# Designing a minibinder against TATA-box-binding protein

The target is TATA-box-binding protein: MSEMEKITIENIVASTSLAEHLDLSKIALALEGSEYEPEQFPGLIYRLQEPKTAVLIFRSGKVNCTGAKNLDDVKKTIDIIIDKLKKADIEVYDNPDIIVQNIVAVYDLESNLNLTDIAMSLGLENVEYEPEQFPGLVYRVEEPKVVLLLFGSGKVVCTGAKEENEIEQAVIKVKKDLQKVGLI

The starting binder has 89 residues: MELKPKYVREAAKKLEAEFKELFNENFIVIVEDAVDNSGGAIETKEDLYFKLVRAVPLDSSEKPKLLKKFADKLFDLLKEKYKEVKASQ

Co-folded model of the target and the binder:
């Protein structure tokens, strides 16, 4: 069983470009339930219930998808937006490249952690632990470049990954480091 | 405390100047949705923080502490707003 099967993706932020220019006022009329108040926010916000995601659309043609919990739902969200815009006679690209910008995931080490001991054992170069200000231990991974937040419960939050494999690699690395010092 | 999305957005915007490094173009929507999707009441600053840290993508090791400060102040603003709304009913 791979470590990826034990990782829960909590949020994927992705972006794409659907056109060189988009008329957001026209889109606001076409997408019932969208929010477009340009004096307060330059983009148009449109929320989907299935998959449960939020889409931000900008005049530049840039489109962001947030809230997805897997890569298939990112693709489905973008495809739904493309279809809705085309049905409203808004010209958009057919098969745009989608770029994953950041993935937040959670992994359970299934063991309580003594964060003070971890900080003392791993040293200060890539670890920050200030329990009076933040209940978790910050563990910086340089390859892959991600940040791990370790909590006393054994929960680990991985943030900054752009690929699912990077999450798995980071989890493997922290588990190995903690095992070397006998803390798990 | 059950928090409405519109109050979350208003409160978060008041904090933008202090927390500029957190505020990319997606931040407010992610925060609003993390609170709206909580499935349960937010009773403490730690409750709010844990919902945000699981939803908000961070790209540096310095930002988790910054997010904690943001969450604490956001919680105080939302608690104050909640009391105002209840008093007006």

The site lies mostly on the target's β-strands. Binder helix 2 covers the region around target Ile45, Arg47, Leu56 and Asn64, with helix 1 alongside. Helices 3 and 4 meet a hydrophobic patch that includes target Phe134, Leu149 and Phe151, and the loop joining them crosses the middle of the site.

All structures and binding outcomes described here come from computational prediction, not measurement. Each candidate is made from the running best and compared with it.

## The central loop and helix 2

P57D changes a loop proline that rests against target Val13, Asn102 and Val104. The candidate ranks worse and is dropped. Asp57 keeps the Asn102 contact and hydrogen-bonds to target Thr159, but loses both valines. A carboxylate is probably a poor substitute for a nonpolar ring on this surface.

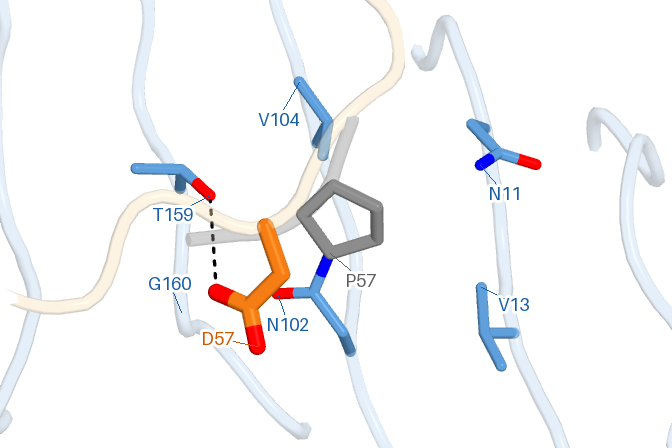
P57D beside target Val13, Asn102, Val104 and Thr159, with the old side chain gray, the new one orange and target residues blue. Each close-up shows one of several predicted models, with close polar atoms joined by dashes; the discussion ignores those that don't recur across predictions.

V29E replaces a helix 2 valine nestled against target Ile45 and Leu56. It is predicted to be severely damaging, so Val29 stays. The binder can no longer be placed reliably, plausibly because burying a charge against two hydrophobic side chains is costly.

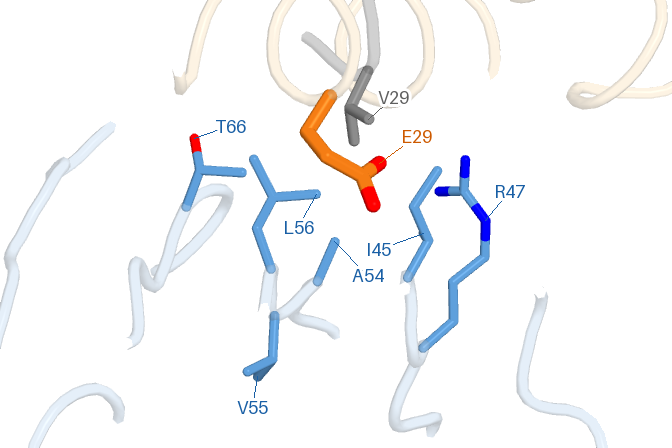
V29E with target Ile45, Arg47 and Leu56.

Next door, I30V shortens a side chain that touches target Thr66. The ranking hardly moves, and Ile30 is retained. Valine still reaches Thr66, which suggests that the extra methyl group adds little.

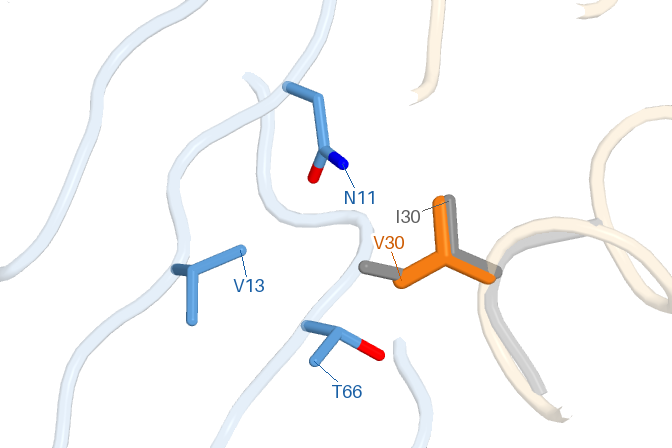
I30V with target Asn11, Val13 and Thr66.

Back in the loop, S61W replaces a serine that hydrogen-bonds to target Arg140. The mutation is predicted to be tolerated, without gain, and is not kept. Trp61 spreads over target Asn126, Val127, Glu128, Val138 and Arg140. This broader contact may only compensate for the lost hydrogen bond.

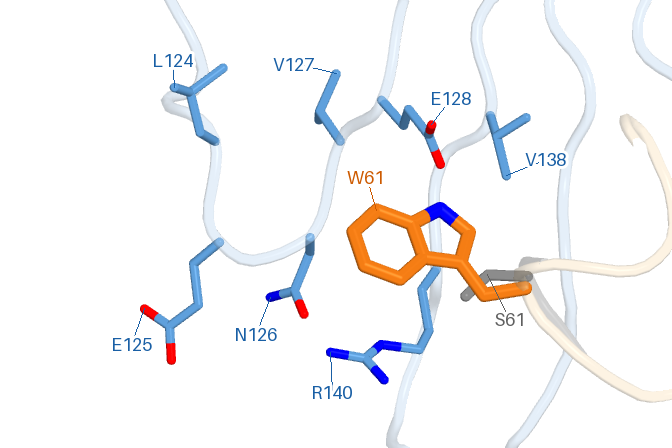
S61W with target Asn126, Glu128, Val138 and Arg140.

## Helices 3 and 4

F50W enlarges a helix 3 aromatic that leans on target Phe151. The change is computed to be favorable, and this candidate becomes the running best. Trp50 holds on to Phe151 and also reaches target Lys155 and Val157, while binder Ser61 gains a hydrogen bond to target Glu128. The larger ring likely helps by covering more surface while preserving the original aromatic contact.

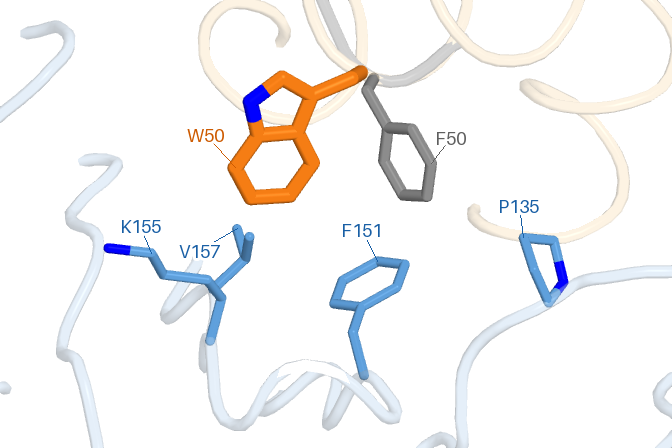
F50W with target Phe151, Lys155 and Val157.

In helix 4, K68L alters a lysine lying against target Pro135. The result is computed to be unfavorable, so Lys68 remains. Leu68 touches target Phe134 instead of Pro135. A long chain with a charged tip may suit this loop region better than a branched, wholly nonpolar one.

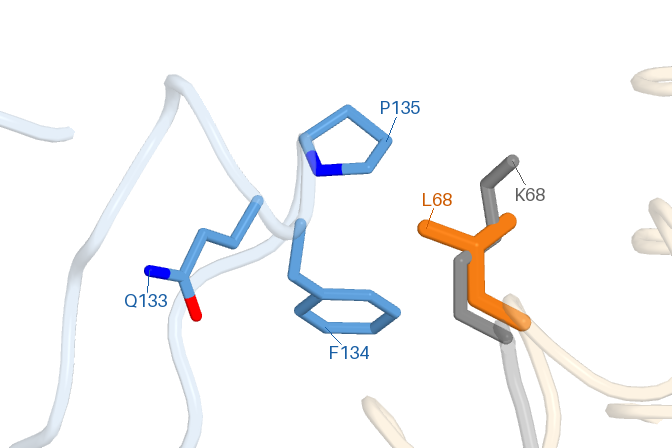
K68L with target Gln133, Phe134 and Pro135.

## Polar contacts of helix 2 and the loop

N26H+I30L changes Asn26, which hydrogen-bonds to target Asn64, together with Ile30, which touches target Thr66. The pair ranks far worse and is discarded. No reliable binding arrangement emerges. Histidine may disrupt the hydrogen bond, or leucine may fit poorly, but the two effects cannot be separated.

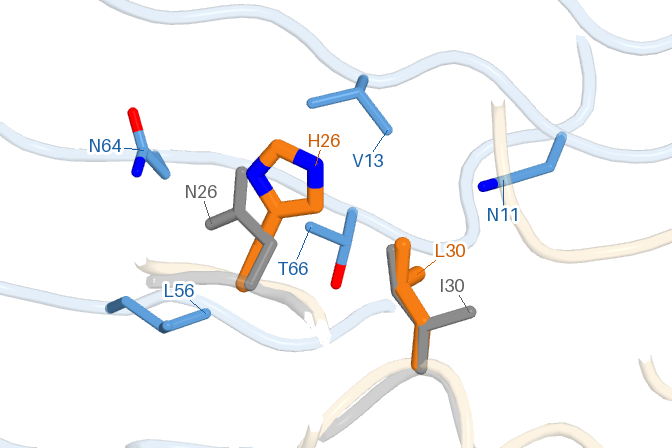
N26H+I30L with target Leu56, Asn64 and Thr66.

D33A removes a carboxylate that forms a salt bridge with target Arg47. This is predicted to be highly damaging, and Asp33 stays. Ala33 makes no lasting contact with the target. The salt bridge appears important even though binder Glu32 pairs with the same arginine.

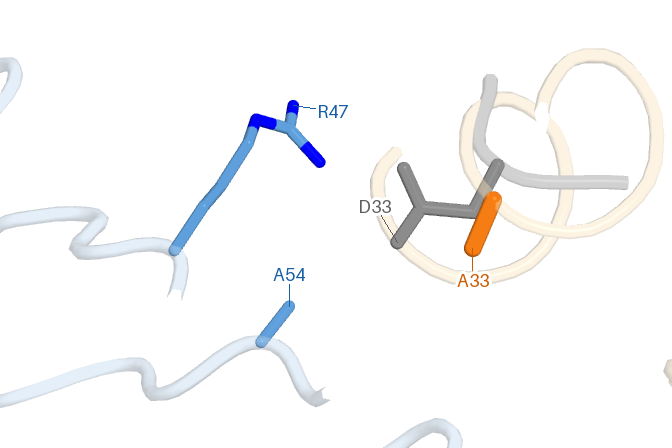
D33A with target Arg47 and Ala54.

L58M swaps a loop residue whose backbone hydrogen-bonds to target Thr159. The candidate ranks about level and is not adopted. Met58 makes the same bond, as is reasonable for an interaction supplied by the main chain.

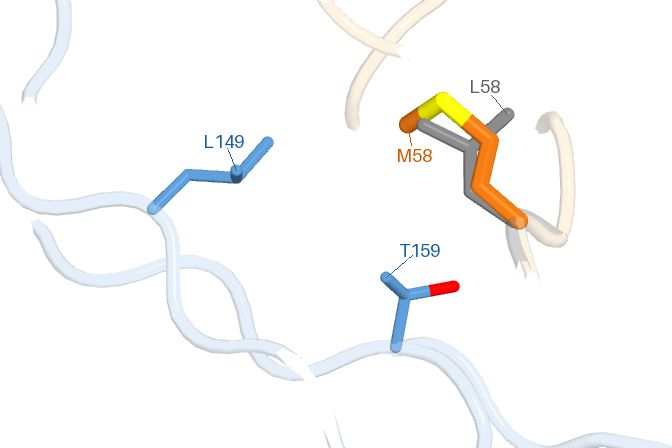
L58M with target Leu149 and Thr159.

## Helix 1 and the strands beneath helices 3 and 4

P5R+R54K combines a change at Pro5, which has no stable target contact, with one at Arg54, which touches target Val106 and forms a salt bridge with target Glu10. Together they are predicted to be advantageous, and both join Trp50 in the running best. Arg5 lies against target Arg47, close to its positive charge and that of target Lys52. Lys54 still touches Glu10 and Val106 but lacks the salt bridge. These contacts do not readily explain the gain, and neither mutation can be credited alone.

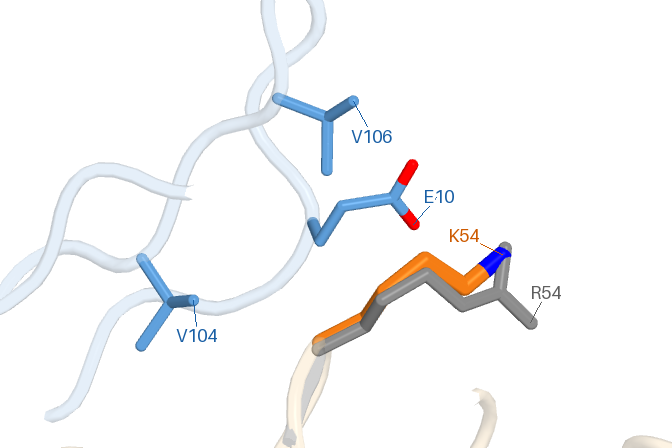
R54K with target Glu10, Val104 and Val106.

In A12I+V53L, the original Ala12 has no regular target partner, while Val53 only grazes target Val104, Leu149 and Val157. The pair is computed to be neutral and is set aside. Ile12 finds no partner either, whereas Leu53 settles against target Leu149, Phe151 and Val157. There seems to be room for a larger hydrophobic residue, without an evident reward.

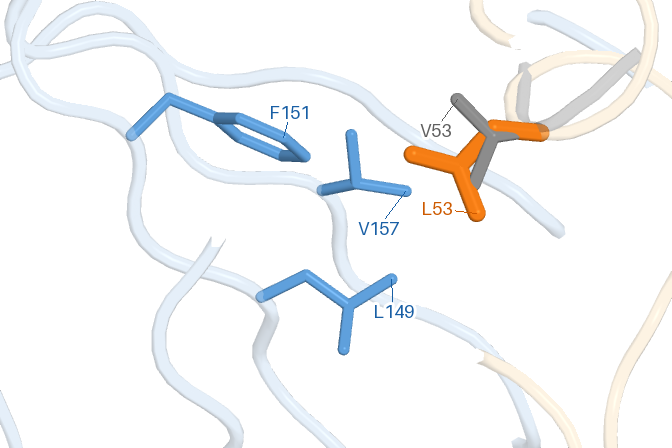
V53L with target Leu149, Phe151 and Val157.

I42V+P64A trims Ile42, a loop residue without lasting target contact, and Pro64, which sits against target Phe134, Val138 and Leu149. The candidate ranks about the same, leaving the running best unchanged. Val42 stays out of contact, and Ala64 keeps only Phe134. New contacts elsewhere, including a hydrogen bond from binder Asn37 to target Lys52, may offset the loss.

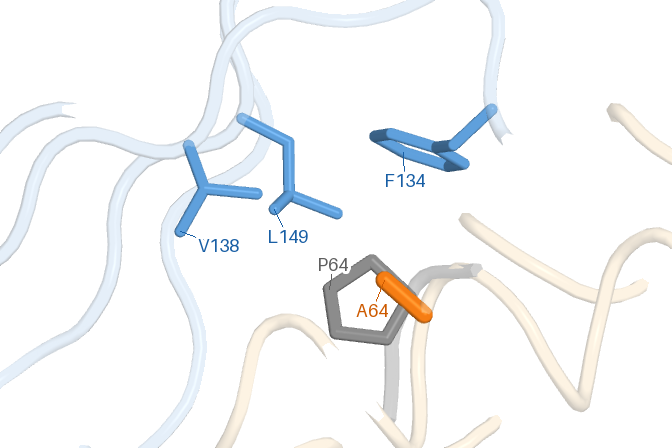
P64A with target Phe134, Val138 and Leu149.

V53T puts a hydroxyl where valine brushes target Val104, Leu149 and Val157. It ranks worse, so Val53 is kept. Thr53 contacts Val157, and binder Pro57 loses touch with target Val13. Since threonine resembles valine in shape and leucine is tolerated in the earlier pair, polarity is the likely problem.

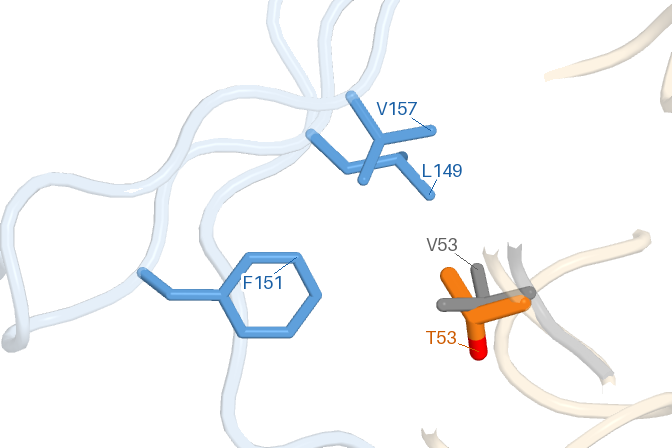
V53T with target Leu149, Phe151 and Val157.

## Along helices 1, 2 and 4

S88A changes a serine near the end of helix 4 that does not engage the target. It is computed to be neutral and is not carried forward. Ala88 also makes no contact, which probably explains the indifference.

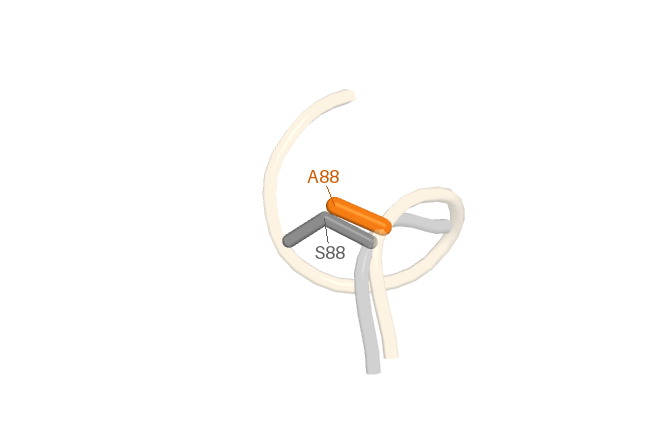
S88A, with no target residue close enough to be drawn.

K20P places proline in helix 1, at a lysine with no persistent target contact. The mutation is predicted to be tolerated, but brings no gain and is left out. Pro20 likewise stays off the target. Proline often destabilizes helices, although no such cost shows in this ranking.

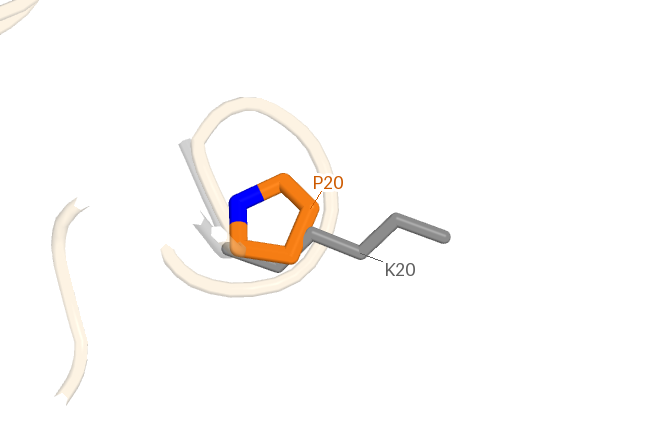
K20P, with no target residue near enough to appear.

N26T+P64V alters both sides of the interface. Asn26 hydrogen-bonds to target Asn64 and touches Thr66, while Pro64 meets target Phe134, Val138 and Leu149. The combination is computed to be unfavorable and is rejected. Thr26 touches Asn64 without the hydrogen bond and loses Thr66, and Val64 no longer reaches Val138. Both candidates that replace Asn26 rank worse, which points toward that residue, though neither isolates it.

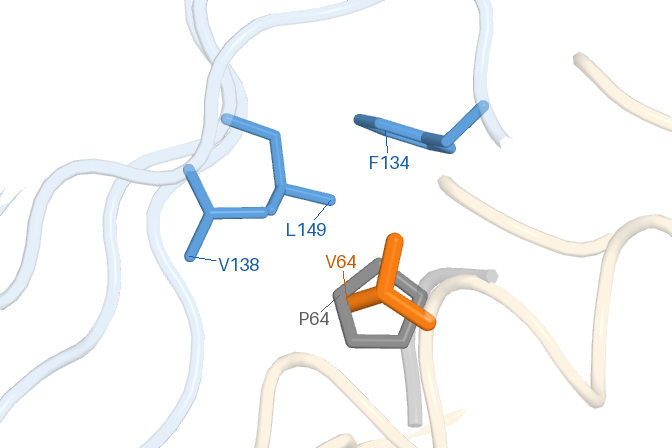
P64V with target Phe134, Val138 and Leu149.

## The whole interface

The best design overall carries P5R+F50W+R54K. It ranks better than the start, and its interface is predicted with confidence.

Its sequence is: MELKRKYVREAAKKLEAEFKELFNENFIVIVEDAVDNSGGAIETKEDLYWKLVKAVPLDSSEKPKLLKKFADKLFDLLKEKYKEVKASQ

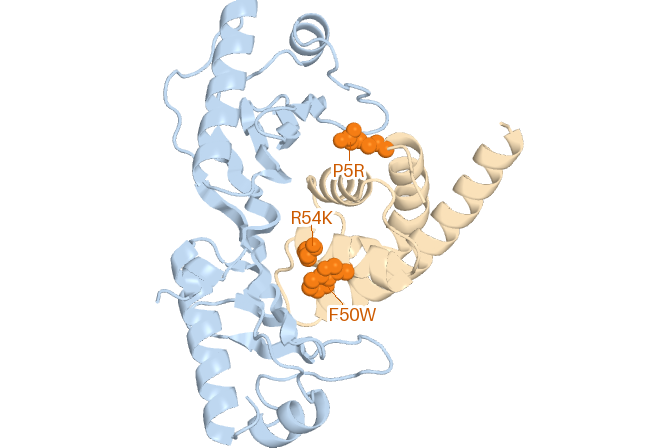
The final complex, with the target pale blue, the binder pale orange and side chains that differ from the start as orange spheres.

On binder helix 2, the predictions favor a hydrophobic Val29 against target Ile45 and Leu56, an acidic Asp33 facing target Arg47, and probably Asn26 for its hydrogen bond to target Asn64. In the loop, they favor Pro57 over target Val13 and Val104. On helices 3 and 4, they prefer a large aromatic at position 50 beside target Phe151, a nonpolar residue at 53, and lysine over leucine at 68. Arg5 and Lys54 are supported only as a pair.

The changes to avoid are acidic residues at binder positions 29 and 57, a polar one at 53, and loss of the Asp33 salt bridge. Extra contact alone, as with Trp61, does not ensure better predicted binding.